The target is an SCP2 domain-containing protein from an unclassified Streptomyces, possibly one domain of the full protein.

Target sequence: MRLLSEEWLAERLRLGSALPVVPGATAVVQHEVHGDAGPARYFDDIREGRLTDSRLGVHPTPHAVIRYQRSVELAMLCGEIDAVSGVISGRITVEGDLNRLLPLVSVLQTPAAIEVLRQLNAVTSD

Starting nanobody, numbered sequentially like the target: QVQLVESGGGLVQAGGSLKVSCAASGRTSDILITAWFRQAPGKEREFVSGILDNDYTHYADSVKGRFTISRDNTKNTVSLQMDSLKPEDTAVYYCAALTIYSGSGSPARTYDYWGQGTQVTVSS

The two are predicted to dock like this:
């Protein structure tokens, strides 16, 4: 599956919808991924730690926007960096309601979320 | 509002150690991330290390195993212990903070609050 394609996001959504419930981990997160062909945009609708929708495009009312280079998406996918470390190092910029993002830190560090990335990486082509 | 003041910079021989500290004042309970950046003459500012309010830490590859970031919440201080120093560690070291309000109504950015910096010089 091509990175950031509709097919890729559909698989990512399928894997992420099966994550364990984490109460309070609820946010709409807009992604803006910059590469040679210009920015790719997609959003995540996360409800209680599970991905309930994710599609190409711009969500009208996201709680937060995260921006990063395409190389950072690949690095996260292969486990070279995680999203929290990306924010700390400044490789991922964040705009919006950070209180909505805080519960997502615990979701992202679970073995189940790490396994989603591993499975998605195994089917991803750049 | 948050104010950051760095201290502890100085001159040290290669292989030596130095500790730099960042004292935060103001609305310090709003700080989500405190980080150290550095800038050598003629170079771009680069990330060194950061610490999240739950004590999750991250280090640049060039300093892993040599530098240790820590936080003292009773003094509102974040410190960077720098061991096995090399001449290439010579730079002005800046403390930076990201607060829970940093993205609200503001242009996209990583860190909103910066100290004035402290010079670290490692002689060969």
């Amino acid at each position: 599956m091509r990175l950031l394609s509709e097919e890729w996001l559909a698989e990512r959504l399928r894997l992420g919808s099966a994550l364990p419930v984490v109460p309070g981990a609820t946010a709409v997160v807009q992604h803006e991924v910059h590469g040679d062909a210009g920015p790719a945009r997609y959003f995540d609708d996360i409800r209680e730690g599970r991905l309930t929708d994710s599609r190409l495009g711009v969500h009208p009312t996201p709680h937060a926007v995260i921006r990063y280079q395409r190389s950072v998406e690949l690095a996260m996918l292969c486990g070279e960096i995680d999203a929290v470390s990306g924010v700390i190092s400044g490789r991922i910029t964040v705009e919006g309601d950070l209180n909505r993002l805080l519960p997502l830190v615990s979701v992202l560090q679970t073995p189940a979320a790490i396994e989603v990335l591993r499975q998605l990486n195994a089917v991803t082509s750049d | 509002q948050v104010q950051l003041v760095e201290s502890g910079g100085g001159l040290v021989q290669a292989g030596g150690s130095l500790k730099v500290s960042c004292a935060a004042s103001g609305r310090t309970s709003d700080i989500l991330i405190t980080a150290w950046f550095r800038q050598a003459p003629g170079k771009e500012r680069e990330f060194v290390s950061g610490i999240l309010d739950n004590d999750y830490t991250h280090y640049a590859d060039s300093v892993k195993g040599r530098f240790t970031i820590s936080r003292d919440n009773t003094k509102n201080t974040v410190s960077l212990q720098m061991d096995s120093l090399k001449p290439e560690d010579t730079a002005v070291y800046y403390c930076a903070a990201l607060t829970i309000y940093s993205g609200s109504g503001s242009p996209a950015r990583t860190y909103d609050y910066w100290g004035q910096g402290t010079q670290v010089t490692v002689s060969s």

All structures and effects on binding described here come from computation rather than experiment.

## Variant 1: L98I

The binder's L98, in CDR3, only grazes the target's V87 and L98. Changing it to isoleucine makes predicted binding stronger, and the variant becomes the baseline.

I98 grazes the same residues, but the binder's T110 gains a hydrogen bond to the backbone of target V94, on a strand. The β-branched side chain may help indirectly, by settling CDR3 against that strand.

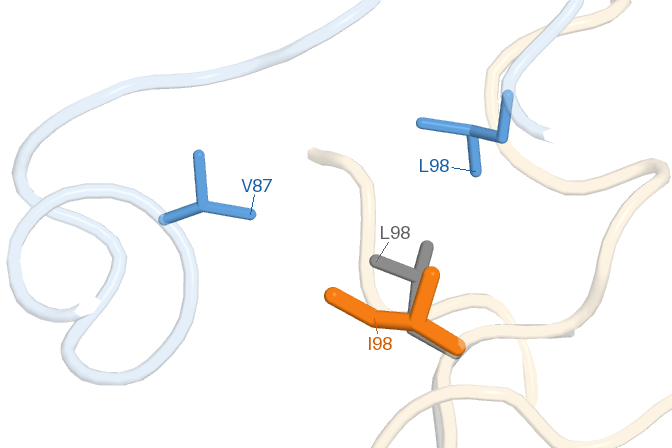
L98I beside target V87 and L98, with the old side chain in gray, the new one in orange and target residues in blue. The close-ups each come from a single predicted structure, whose polar contacts are dashed; the text goes by what most predictions agree on, which may be fewer bonds.

## Variant 2: Y56W, H58L, I98F

In CDR2, Y56 hydrogen-bonds to target D82 and S85 and packs against V84, I88 and Q109, while H58 hydrogen-bonds to S85 and rests on S85 and I88. The binder's I98 lightly touches target V87 and L98. The variant ranks far lower and is dropped.

No reliable binding pose emerges. Losing the tyrosine hydroxyl and histidine ring while adding bulk could spoil the fit around target S85, though no single mutation can be blamed.

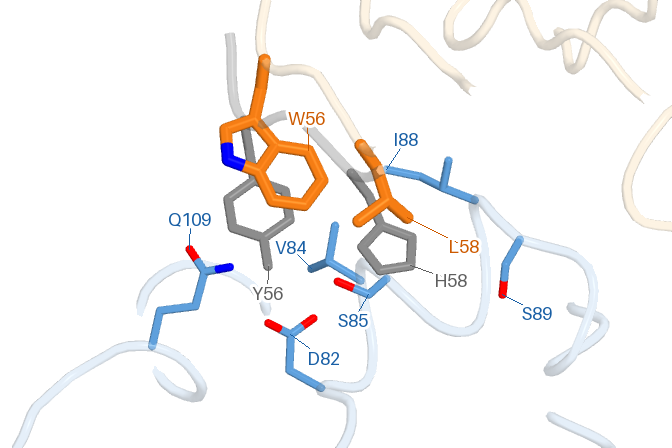
Y56W and H58L with target D82, V84, S85, I88, S89 and Q109.

## Variant 3: R109L, T110Y, Y111F

These mutations are adjacent in CDR3. R109 brushes target T93, T110 hydrogen-bonds to the backbone of V94, and Y111 both packs against I88 and hydrogen-bonds to its backbone. In silico, the variant underperforms by a wide margin, so the baseline stays.

The complex cannot be modelled with confidence. Phenylalanine lacks the hydroxyl of Y111, and tyrosine at 110 holds its hydroxyl much farther out than threonine does, so both bonds to the target backbone may be lost.

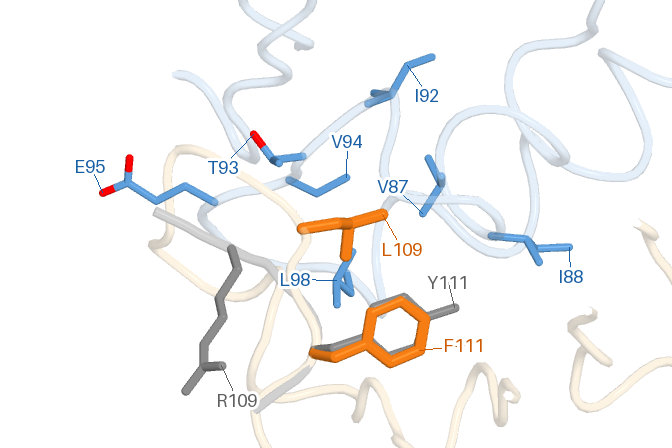
R109L and Y111F, overlaid on the baseline pose, near target V87, I88, T93, V94 and E95.

## Variant 4: R109K

Lysine keeps the positive charge of the binder's R109, which makes only glancing contact with target T93. Predicted binding is essentially unchanged, and the mutation is not adopted.

K109 has no lasting contact with the target. In this pose, the arginine's guanidinium group apparently contributes little.

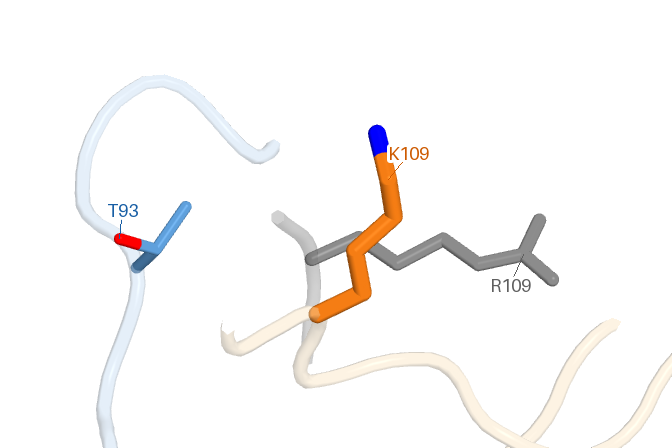
R109K beside target T93.

## Variant 5: S106R

The CDR3 residue S106 has no consistent contact with the target. With arginine in its place, the design ranks lower, and the baseline is retained.

R106 only skims target E95, while the binder's T110 loses the hydrogen bond to V94 gained in variant 1. A loose approach between opposite charges seems a poor exchange for that bond.

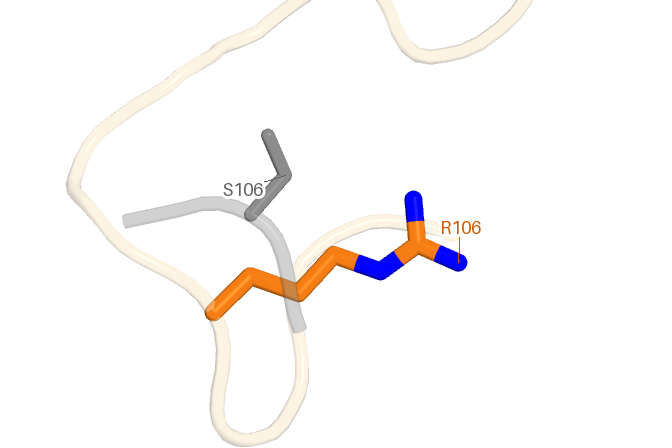
S106R, with no target residue near enough to be drawn.

## Variant 6: L52I, R109I, Y111F

L52, in CDR2, packs against target V105. In CDR3, R109 grazes target T93, and Y111 holds I88 through packing and a hydrogen bond. Predicted binding is far weaker, and the variant is set aside.

There is no dependable pose to inspect. The missing Y111 hydroxyl is again a suspect, but position 109 also loses its charge, as it did in variant 3, and the effects cannot be separated.

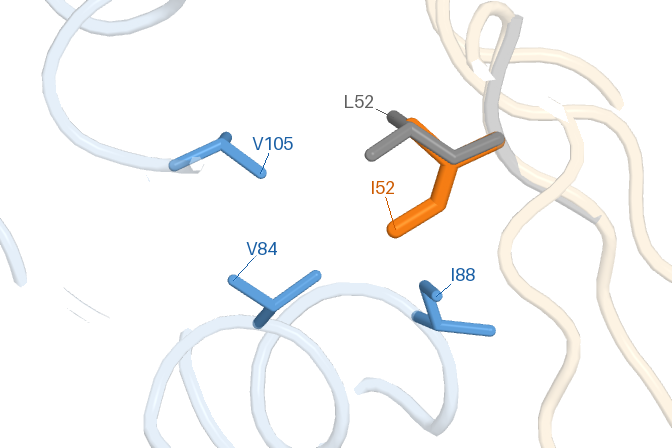
L52I, overlaid on the baseline pose, with target V84, I88 and V105.

## Variant 7: T99A, S102Y, Y111V

Within CDR3, T99 lightly touches target L98, S102 skims target G96 and L98, and Y111 sits against I88, bonded to its backbone. This combination ranks much lower and is discarded.

Its placement on the target is uncertain. Valine supplies neither the ring nor the hydroxyl of Y111, and a tyrosine at 102 might also crowd the target surface.

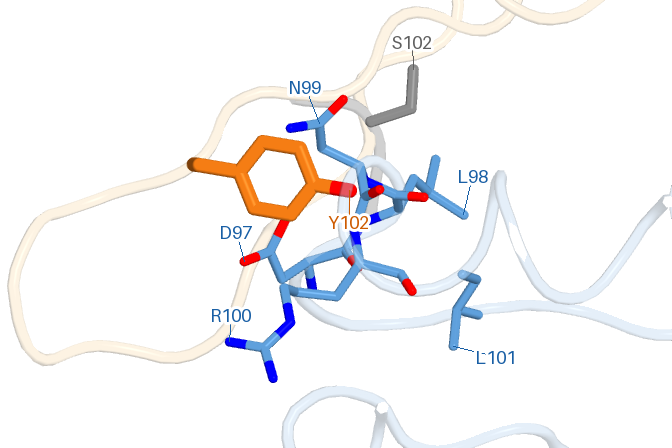
S102Y, overlaid on the baseline pose, near target D97, L98, N99, R100 and L101.

## Variant 8: G50M, L52R, S102D

In CDR2, G50 just reaches target I88 and L52 lies against V105, while S102 of CDR3 brushes target G96 and L98. The variant heavily underperforms in silico, leaving the baseline in place.

No convincing pose is found, even with Y111 intact. Methionine may need space that glycine leaves for target I88, although either new charge could also contribute.

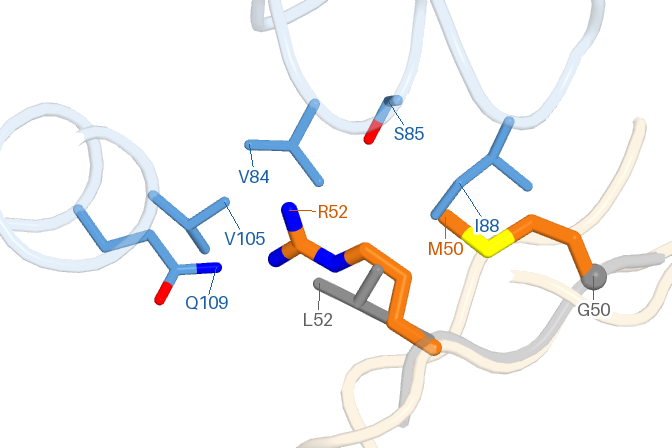
L52R and G50M, overlaid on the baseline pose, with target V84, S85, I88, V105 and Q109.

## Variant 9: L52F, S106R, R109K

The binder's L52 rests on target V105, S106 has no steady partner, and R109 grazes T93. Together, these mutations outperform the baseline in silico, and all are carried forward.

The pose shifts. F52 packs against V84 and I88 on a target helix, K109 lies against T93 and E95 on the strand, and R106 makes no sustained contact. Elsewhere in CDR3, I100 now packs against target L98 and L102, and P107 against G96. The binder's L32 leaves target L98, and Y56 loses both its bond to D82 and its contact with V84.

Broader packing by CDR3 plausibly outweighs these losses. Since S106R and R109K did not help individually, L52F is a tempting explanation, but it is untested alone and the mutations may depend on one another.

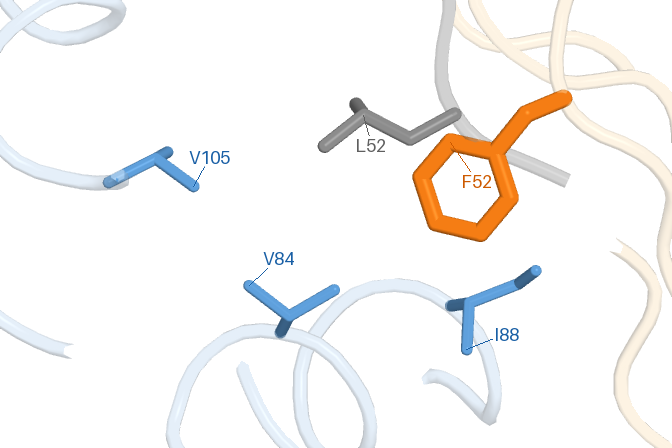
L52F with target V84, I88 and V105.

## Variant 10: P107T, A108W, Y111F

In this pose, the binder's P107 packs against target G96, and A108 forms a backbone-to-backbone hydrogen bond with G96 while touching target L98. Y111 bonds to the backbone of I88 and packs against I88 and G90. The variant falls far below the baseline in rank and is not kept.

The prediction yields no trustworthy pose. Replacing proline could loosen the loop, tryptophan may not fit where the backbones meet, and the Y111 hydroxyl is gone once more.

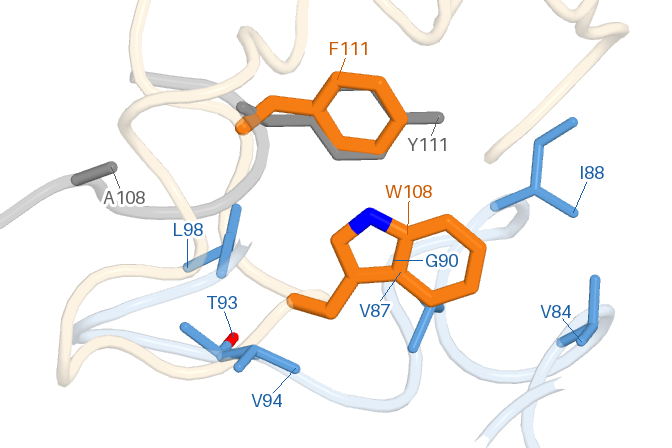
A108W and Y111F, overlaid on the baseline pose, near target V87, I88, G90, V94 and L98.

## Variant 11: G105A

This mutation adds a methyl group to G105, a CDR3 residue with no stable target contact. Predicted binding becomes much weaker, so glycine stays.

The pose moves, and A105 only brushes target G96. The binder's Y56 and H58 gain packing on V84 and S85 respectively, and R106 bonds to the backbone of V94. However, I100 leaves target L98, P107 leaves G96, and A108 loses its backbone bond to G96. Glycine can adopt backbone angles unfavorable to alanine, and the loop probably needs that freedom to present its other residues.

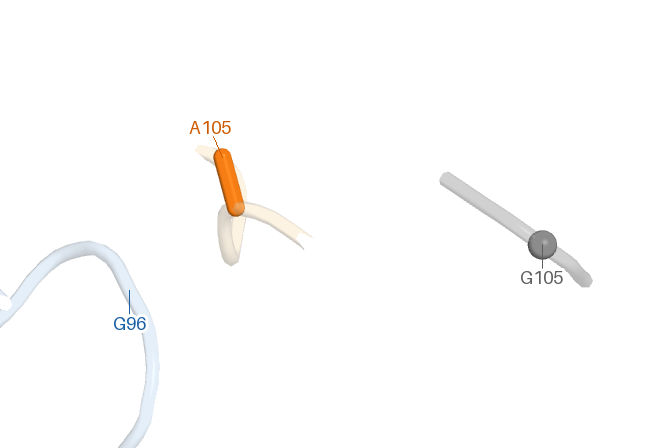
G105A near target G96, with the previous binder overlaid on the new pose.

## Variant 12: F52K

The binder's F52 packs against the hydrophobic target residues V84 and I88. The lysine variant ranks higher and takes over as the baseline.

K52 still packs against V84, presumably through its methylene groups. The binder's Y56 gains contact with V84 and I88, and H58 with S85, while K109 loses its packing on T93 and Y111 its packing on G90. A slimmer, flexible side chain may let CDR2 settle onto the helix, this time without costing the G96 contacts. No salt bridge appears to explain the gain.

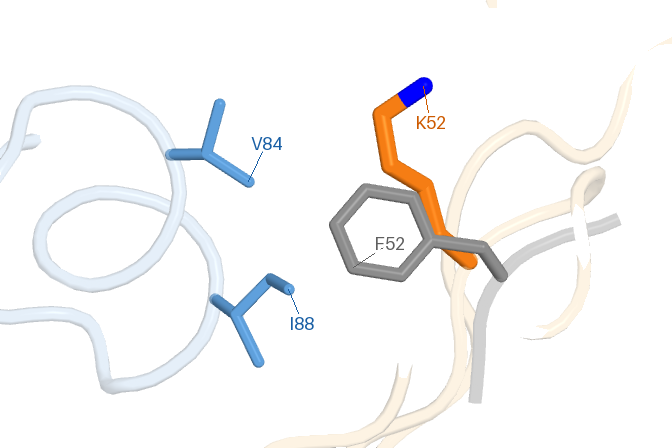
F52K with target V84 and I88.

## Variant 13: K109I

The binder's K109 lies against target E95. With isoleucine here, the design underperforms sharply in silico, and lysine is retained.

The new contacts look attractive. I109 packs against target V87, V94 and L98 and pairs its backbone with V94, R106 packs against E95 and forms a salt bridge with it, and P107 makes a backbone bond with G96. Yet the binder's I100 loses its hold on target L98, N99 and L102. Isoleucine may turn toward the hydrophobic surface and rearrange the loop, sacrificing packing that matters more than the gains.

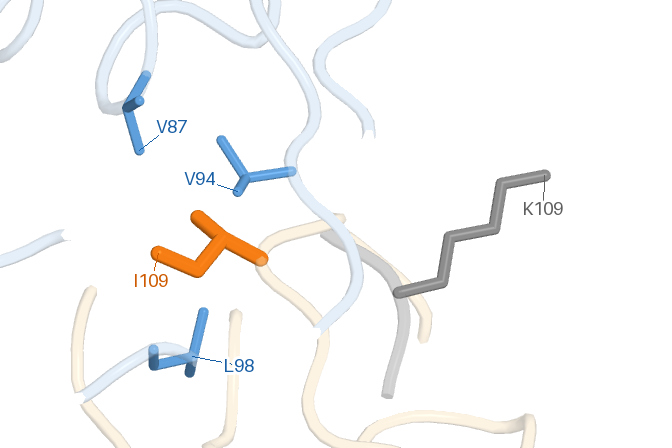
K109I with target V87, V94 and L98, the previous binder overlaid on the new pose.

## Variant 14: Y56D, I100H, Y111L

The binder's Y56 covers target V84 and I88, I100 packs against target L98, N99 and L102, and Y111 contacts I88 and bonds to its backbone. The result is far weaker predicted binding, and the baseline stands.

No pose is modelled reliably. Aspartate and histidine bring polar groups to largely hydrophobic patches, and leucine cannot make the tyrosine's hydrogen bond. Any of these could be responsible.

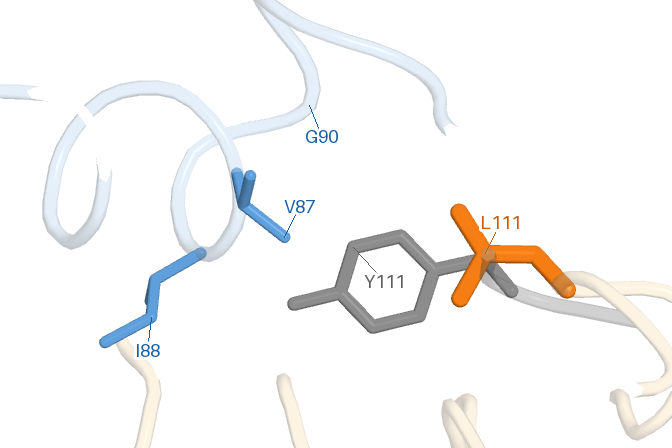
Y111L, overlaid on the baseline pose, with target V87, I88 and G90.

## Variant 15: Y56F, Y101S, T110F

The binder's Y56 rests on target V84 and I88, and Y101 grazes N99. T110 packs against target V94 and hydrogen-bonds to its backbone through both main chain and side chain. This variant ranks far lower and is not carried forward.

Its binding geometry remains unresolved. Phenylalanine at 110 removes a bonding hydroxyl and adds bulk where the chains run close together, a plausible cause that cannot be separated from the other mutations.

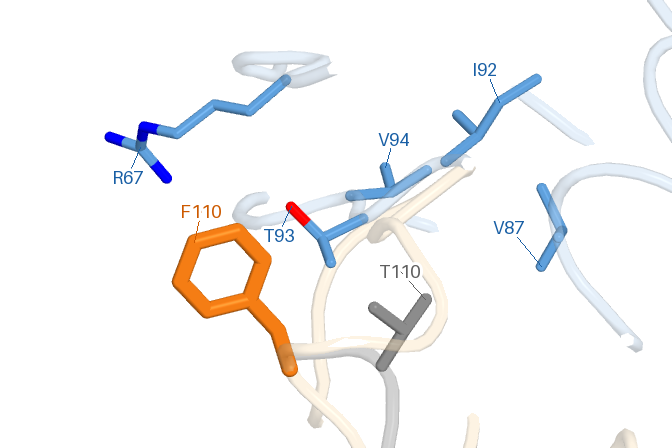
T110F, overlaid on the baseline pose, near target R67, V87, I92, T93 and V94.

## What the predictions favor

The best design is variant 12, which differs from the start by L52K, L98I, S106R and R109K. It ranks far higher than the starting nanobody, and its interface is predicted with confidence.

Final sequence: QVQLVESGGGLVQAGGSLKVSCAASGRTSDILITAWFRQAPGKEREFVSGIKDNDYTHYADSVKGRFTISRDNTKNTVSLQMDSLKPEDTAVYYCAAITIYSGSGRPAKTYDYWGQGTQVTVSS

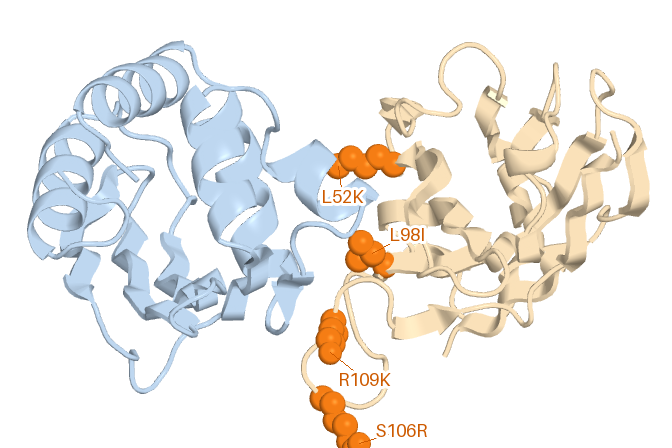
The final complex, with the target in pale blue, the binder in pale orange and side chains that differ from the start as orange spheres.

On the target helix carrying V84 and I88, the predictions favor hydrophobic and aromatic cover. The binder's I33, framework F47, Y56, H58 and Y111 gather around I88, and flexible lysine at 52 is preferred to phenylalanine beside V84. Y111 also bonds to the I88 backbone. Every variant replacing it lacks a reliable pose, although each carries other mutations too.

Along target V94 to G96, the modelled interface relies on backbone hydrogen bonds and compact binder residues: T110 at V94, and P107 and A108 at G96. Lysine at 109 lies against target E95, and glycine at 105 appears to let the loop take this shape.

At target L98, N99 and L102, the predictions favor hydrophobic packing by the binder's I100. Both single mutations that pull it off L98 rank far lower despite gaining other contacts. Isoleucine at binder position 98 seems to help indirectly, while R106 has no demonstrated benefit of its own.

The changes to avoid are alanine at 105, isoleucine at 109 and, less certainly, bulky residues at 108 or 110 and replacement of Y111. In these predictions, an added contact is a poor bargain when it disturbs the way CDR3 lies on the target.